A tryptophan on a β-strand, its broad indole ring available to a partner, is the most distinctive residue of this site on the protein component of bacterial ribonuclease P. The site also takes in two helical phenylalanines, aliphatic side chains on neighbouring strands, and a loop bearing a serine and a lysine.

The target sequence is: MLPKANRLQKEKEFERIFNAGRWGGGAFISLKYAKNEDGGRAKIGFMVGSKVAKSAVKRNAVKRKMREVVRLLNKKGKILGGLDIIFIAKPEILGKTYHEIEEDIKFALHKAKILK

The binder is a nanobody with the starting sequence: QVQLQESGGGLVQAGGSLRLSCAASGSISSNYYGGWYRQAPGKQREFVAISALGMTNYAGSVKGRFTISRDNAKNTVYLQMNSLEPEDTAVYYCNVFDGGIVYWGQGTQVTVSA

Structure prediction before any mutation:
């Protein structure tokens, strides 16, 4: 799991990022990201909608893969601070391996100039 | 290219309802992110609602009164606005994100009189 200090949890936090944030993404994920209010650690959230999979089990499996990729990048200090980020799965993510998800997340973060 | 056309704005009494439409023309995927923002005179543009990939999210100020929906056959996003208040007066803009590109509509005026 991500450290508590790096988690987006409150509905108001997601709302702020949708309001102020910019879009980014890769082949099978999208990003919505904004400067955080205090310049601190990145707060990170994950969304997997029903269009990706009707089964909650499948949606949670996708979310866990994305979360683990991002957790490791964050642990290695690869994610720029001062930004809050929502990772959103596209339907194309179904059936993708951990490595494929990792590569797409890294691509999306690099393109958005978030990846160190 | 995608072009957006908003419609459905107008003048309405407080407590009334309006339904906004945002029709997307051109090449757009079935997985586009569609949403609504608004800008009142002298204020910054603010988020209202988003519909994407089987998810919806609303600004707290409109939750329970506004409902976003979609007709994918028409590539159209709707905003049903109920229990309108004078504070909802603004230009409402459709926003679409698809294929790495952000699109904005021209806006439609909503005016709520006391």
């Amino acid at each position: 799991m991500l450290p508590k200090a790096n988690r987006l949890q409150k509905e108001k936090e997601f709302e702020r990022i949708f309001n102020a944030g910019r879009w980014g993404g890769g082949a099978f994920i999208s990003l919505k990201y904004a400067k955080n209010e205090d310049g601190g650690r990145a707060k990170i959230g994950f969304m997997v909608g029903s269009k990706v999979a009707k089964s909650a089990v499948k949606r949670n499996a996708v979310k866990r893969k994305m979360r683990e990729v991002v957790r490791l990048l964050n642990k290695k200090g690869k994610i720029l601070g001062g930004l809050d980020i929502i990772f959103i799965a596209k339907p194309e993510i179904l059936g993708k391996t951990y490595h494929e998800i990792e590569e797409d997340i890294k691509f999306a973060l690099h393109k958005a100039k978030i990846l160190k | 290219q995608v072009q957006l056309q908003e419609s459905g704005g107008g003048l309405v009494q407080a407590g009334g309802s309006l339904r906004l439409s945002c029709a997307a023309s051109g090449s757009i995927s079935s997985n586009y992110y569609g949403g609504w923002y608004r800008q009142a005179p002298g204020k910054q543009r603010e988020f209202v609602a988003i519909s994407a990939l089987g998810m919806t999210n609303y600004a707290g100020s409109v939750k329970g009164r506004f409902t976003i929906s979609r007709d994918n056959a028409k590539n159209t996003v709707y905003l049903q606005m109920n229990s309108l208040e004078p504070e909802d007066t603004a230009v409402y803009y459709c926003n679409v994100f698809d294929g790495g590109i952000v699109y904005w509509g021209q806006g439609t005026q909503v005016t709520v009189s006391a």

Every structure and every effect on binding described here is computed, not measured. Residues are numbered sequentially along each chain, without an antibody numbering scheme.

In the starting model, binder Tyr33, Ile50, Phe97 and Val102 surround target Trp23, while binder Phe47, Ile50 and Asn57 meet target Phe18. In CDR2, the backbone of Leu53 hydrogen-bonds to the backbone of target Ser50 and Lys51. Each mutant is compared with the reference, the best design up to that point.

With Phe97→Tyr in CDR3, predicted binding is improved. Either ring lies against target Trp23, and elsewhere binder Ala59 gains a contact with target Glu15. Tyrosine keeps the aromatic face and adds a hydroxyl, which may suit a partly exposed position, although the contacts do not settle the cause. This mutant becomes the reference.

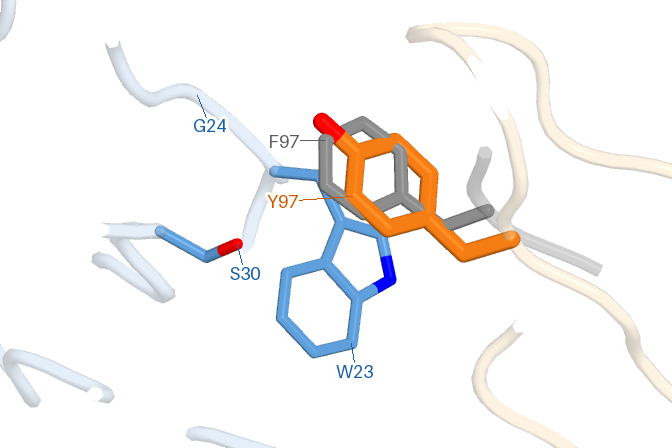
Phe97→Tyr beside target Trp23, Gly24 and Ser30, with the old side chain gray, the new one orange and target residues blue. Dashes in these pictures mark polar contacts in a single prediction; the text goes by what most predictions agree on, which may be fewer bonds.

Tyr97→Arg is strongly disfavored by the calculation. The tyrosine rests on target Trp23, whereas the arginine mutant cannot be placed reliably on the target. A flexible, charged side chain is probably a poor substitute for a ring here, even though arginine can stack on tryptophan in other settings.

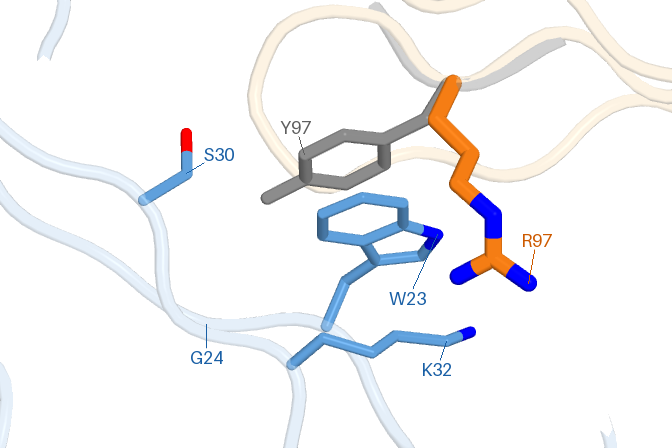
Tyr97→Arg laid onto the reference pose, near target Trp23, Gly24 and Lys32.

Gly54→Phe in CDR2 makes the modelled interaction much weaker. The glycine only grazes target Ser50 and Lys51, and with phenylalanine no dependable complex emerges. A residue with little contact can still matter: glycine may supply the clearance or backbone angles that let the two loops meet.

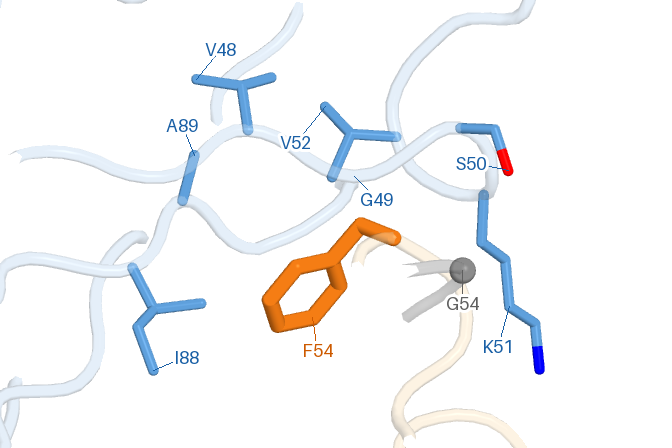
Gly54→Phe superimposed on the reference pose, beside the target stretch from Val48 to Val52.

Predicted binding is sharply reduced by Tyr33→Gln in CDR1. Tyrosine does two jobs, lying against target Trp23 and Ser30 and hydrogen-bonding to that serine, while the mutant's binding mode is uncertain. Glutamine can also form hydrogen bonds, but presumably lacks the reach and flat surface to do both.

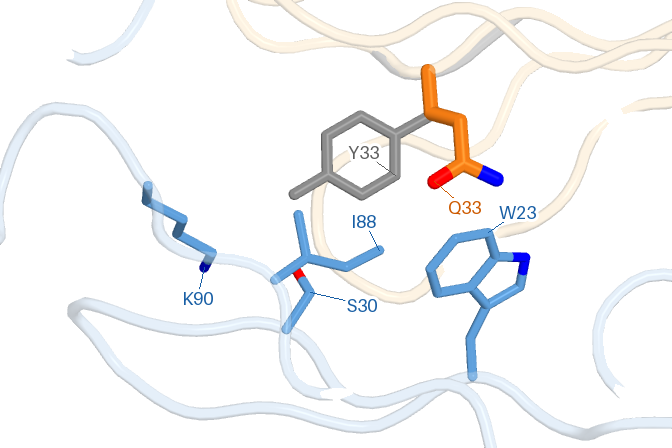
Tyr33→Gln laid onto the reference pose, with target Trp23, Ser30 and Ile88.

With Gly54→Asp, the modelled interaction gets weaker. Aspartate touches more than glycine does, contacting target Gly49, Ser50 and Lys51 and hydrogen-bonding to the serine. However, binder Leu53 loses its backbone bonds to that loop, and binder Arg70 comes close to the like-charged target Lys51. Taken with the phenylalanine result, this suggests that a side chain at 54 disturbs a backbone pairing worth more than the new contacts.

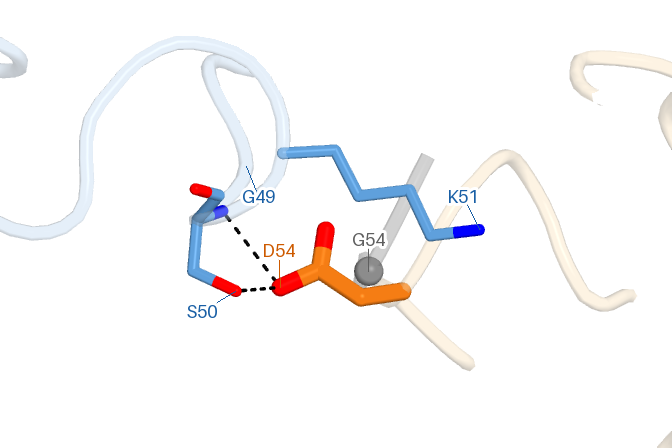
Gly54→Asp beside target Gly49, Ser50 and Lys51.

Ala52→Met in CDR2 is strongly favored by the calculation. Alanine makes no lasting contact, whereas methionine reaches target Phe18, Met47 and Ile88. The longer, pliable side chain appears to fill a hydrophobic space between helix and sheet, burying surface that a methyl group cannot reach. Met52 joins Tyr97 in the reference.

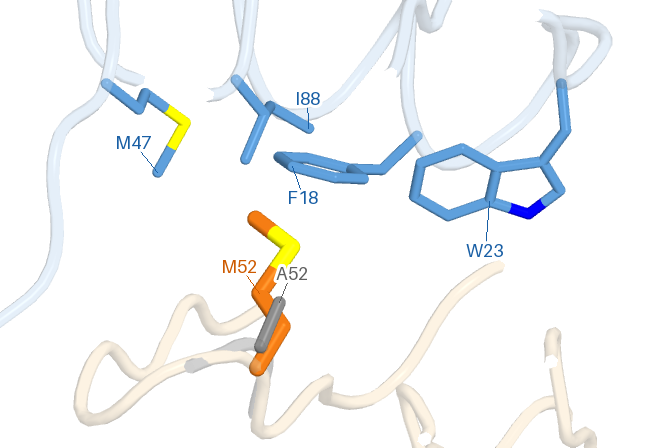
Ala52→Met among target Phe18, Trp23, Met47 and Ile88.

Gly100→Asn in CDR3 greatly reduces predicted binding. Neither residue keeps in touch with the target, yet binder Met52 loses target Ile88, and binder Leu53 loses its backbone bond to target Ser50. The effect seems indirect, perhaps through a loop shape that needs glycine, but the contacts do not show how it travels.

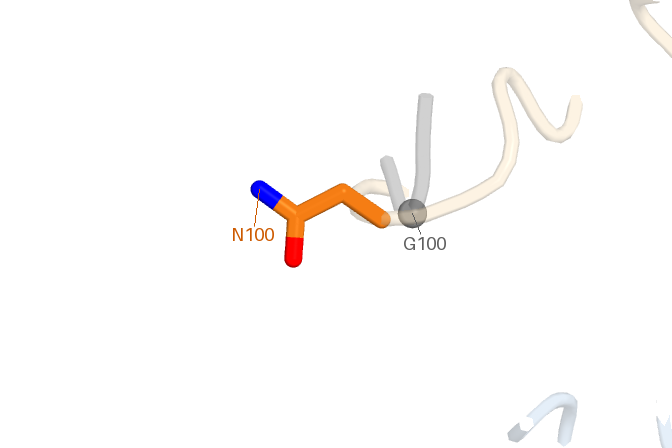
Gly100→Asn, with no target residue near enough to draw.

The triple mutant Tyr33→Gly, Asn57→Lys and Tyr97→Arg is heavily disfavored by the calculation. In the reference, both tyrosines flank target Trp23, with Tyr33 hydrogen-bonded to target Ser30 and Tyr97 now to the backbone of target Gly24, while Asn57 meets target Phe18. The mutant finds no convincing placement. Losing both rings is a plausible cause, and Arg97 was already disfavored alone, but the individual shares cannot be separated.

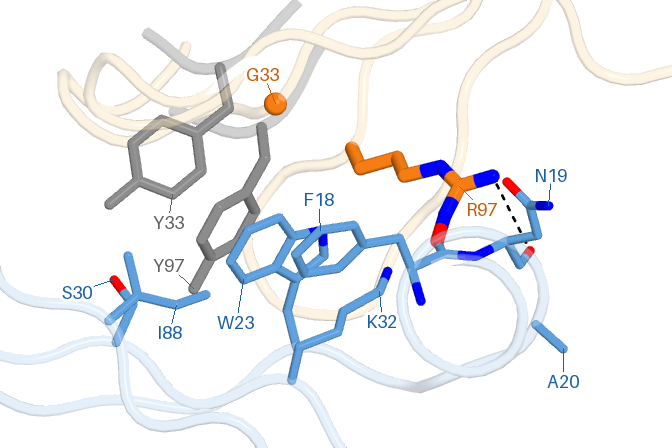
Tyr97→Arg and Tyr33→Gly, with target Phe18, Trp23, Ser30 and Lys32.

The modelled interaction becomes far weaker with Val102→Arg in CDR3. Valine merely brushes target Trp23, but its replacement leaves the nanobody without a well-defined position. Arginine may be too long for this edge of the site, and its charge could be unwelcome near target Lys32.

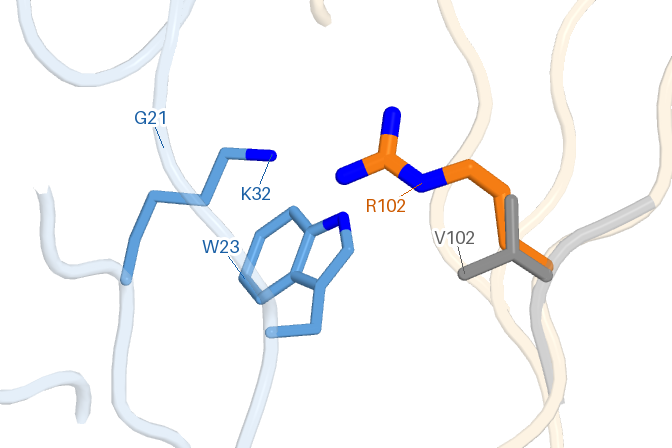
Val102→Arg overlaid on the reference pose, near target Gly21, Trp23 and Lys32.

Together, binder Ser30→Asn, Tyr97→Val and Val102→Ile leave predicted binding much reduced. Asn30 makes a backbone hydrogen bond with target Lys51, which the serine only skims, Ile102 meets target Trp23 more fully, and binder Gly54 gains a bond to target Ser50. Val97 still touches the tryptophan but lacks the bond to target Gly24. Loss of the ring at 97 may outweigh the gains, though this mutant does not isolate it.

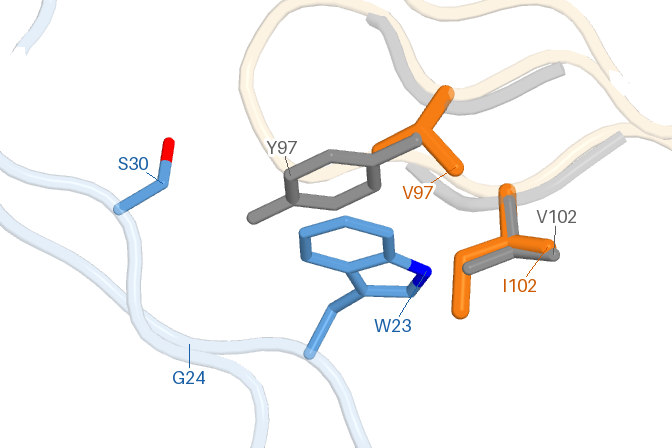
Tyr97→Val and Val102→Ile beside target Trp23, Gly24 and Ser30.

After Ser29→Thr in CDR1, predicted binding is essentially unchanged. Neither side chain engages the target steadily, so the extra methyl group apparently has nothing to bury or obstruct. The reference keeps serine.

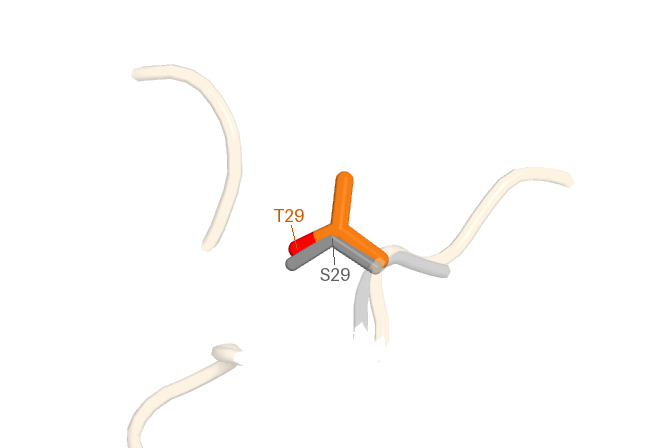
Ser29→Thr, with no target residue within drawing distance.

Combining Met52→Leu, Asn57→Phe and Val102→Glu makes the modelled interaction stronger. Leu52 keeps target Ile88 but gives up target Phe18 and Met47. Phe57 retains the asparagine's contact with target Phe18 and adds target Phe14, while Glu102 lies against target Trp23 more fully than valine. An aromatic cluster on the helix is an attractive explanation, but no single mutation can be credited. All three pass into the reference.

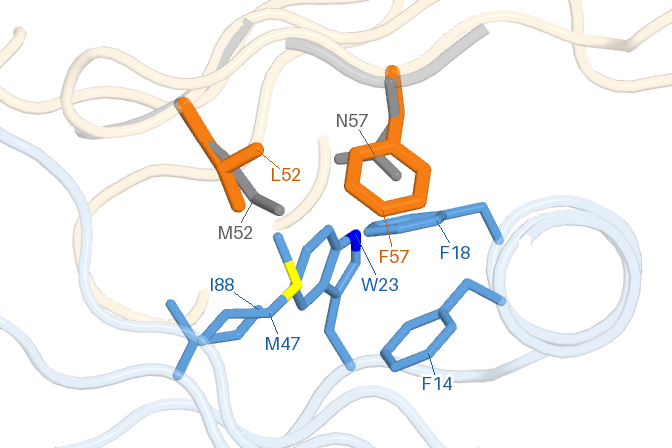
Met52→Leu and Asn57→Phe, with target Phe14, Phe18, Met47 and Ile88.

Leu53→Gln in CDR2 is neither favored nor disfavored to any clear degree by the calculation. Glutamine preserves the backbone bonds to target Ser50 and Lys51 and the contact with target Pro91. Packing against the lysine is lost, while binder Leu52 picks up target Phe18. This position seems to work largely through its main chain, and the reference retains leucine.

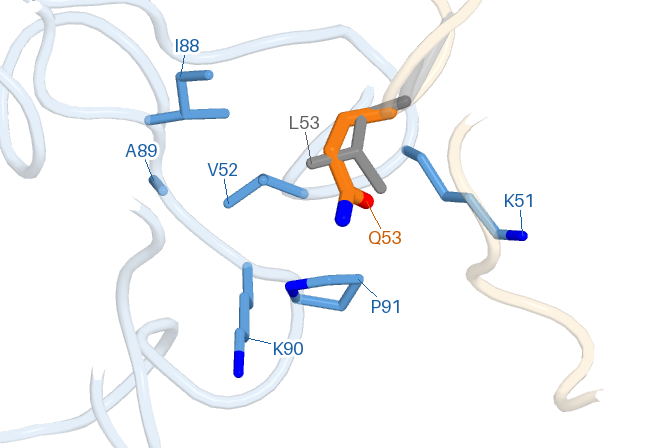
Leu53→Gln near target Lys51, Lys90 and Pro91.

With Glu102→Trp, predicted binding falls steeply. Both residues contact target Trp23 and no other contact changes, so the contacts leave the result unexplained. Since arginine also fares badly here, the position may have little tolerance for very large side chains.

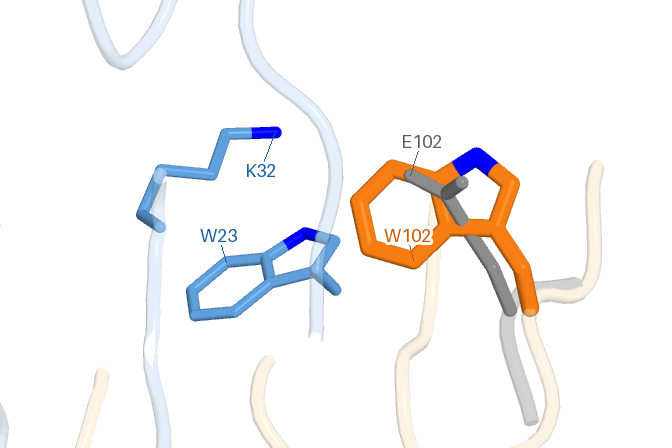
Glu102→Trp beside target Trp23 and Lys32.

Asn31→Arg in CDR1 weakens the modelled interaction greatly. Asparagine hydrogen-bonds to target Lys51, whereas arginine finds no stable partner. Binder Tyr33 also loses its hold on target Ser30, and binder Ile50 parts from target Trp23. Replacing a neutral amide with a long cation beside a lysine plausibly shifts CDR1 and unsettles the nearby packing.

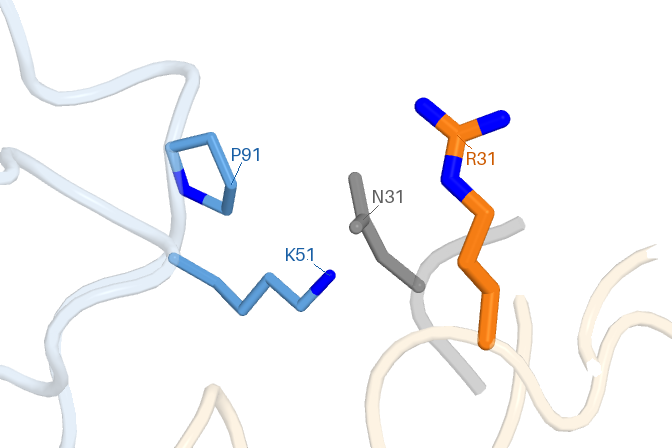
Asn31→Arg with target Lys51 and Pro91.

The calculation strongly disfavors the combination of Ile50→Trp, Leu53→Asp and Tyr97→Ile. Trp50 still meets target Phe18 and Trp23, and Ile97 still meets the latter. Asp53 keeps the backbone bonds but no longer packs against target Lys51 or Pro91. Binder Leu52 trades target Ile88 for Phe18, binder Glu102 leaves the target tryptophan, and binder Arg70 approaches the like charge of target Lys51. A new hydrogen bond from binder Asn31 to target Glu92 does not compensate. Poorer overall fit is a likely cause, but it cannot be assigned to one mutation.

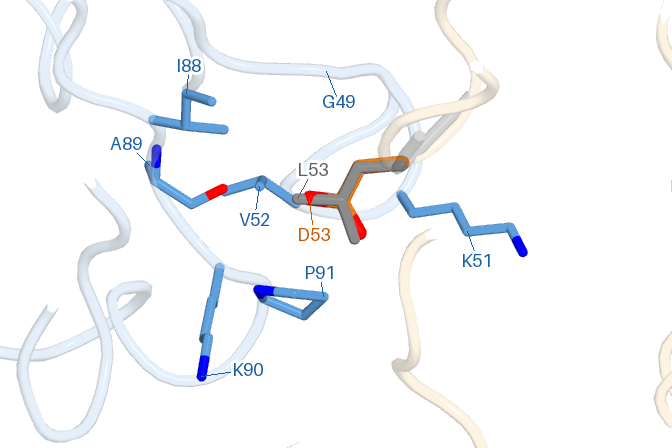
Leu53→Asp near target Gly49, Lys51, Ile88 and Pro91.

The best design overall carries Ala52→Leu, Asn57→Phe, Phe97→Tyr and Val102→Glu. Its interface is modelled with confidence, and its predicted binding is greatly improved over the start.

Its sequence is: QVQLQESGGGLVQAGGSLRLSCAASGSISSNYYGGWYRQAPGKQREFVAISLLGMTFYAGSVKGRFTISRDNAKNTVYLQMNSLEPEDTAVYYCNVYDGGIEYWGQGTQVTVSA

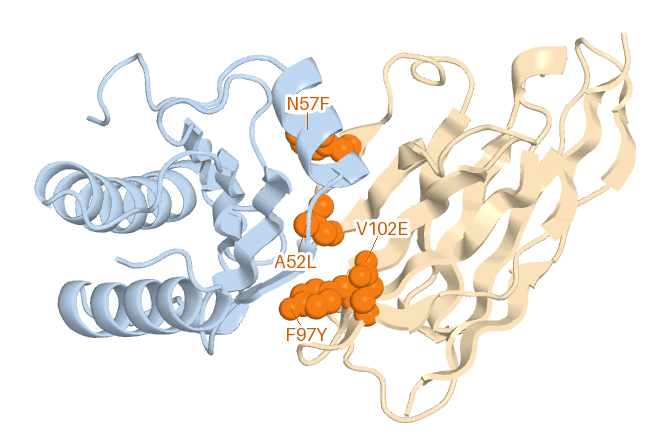
The whole final complex, with the target pale blue, the binder pale orange and the side chains that differ from the start as orange spheres.

Against this target, the predictions favor a binder that covers the aromatic surface while preserving the backbone pairing with the loop. Around target Trp23, they prefer tyrosines at binder positions 33 and 97. Binder position 52 is best served by a hydrophobic side chain long enough to reach target Ile88: methionine on its own evidence, or leucine in company with Phe57 and Glu102. In that combination, the ring at 57 spans target Phe14 and Phe18.

At the target's Ser50–Lys51 loop, the favored arrangement has leucine or glutamine at binder position 53, glycine at 54 and the neutral amide of Asn31. The calculations argue against arginine at binder positions 31, 97 and 102, tryptophan at 102, and replacing the glycine at 54 or 100. They also suggest that added contacts are a poor bargain when they come at the expense of backbone hydrogen bonds or aromatic packing.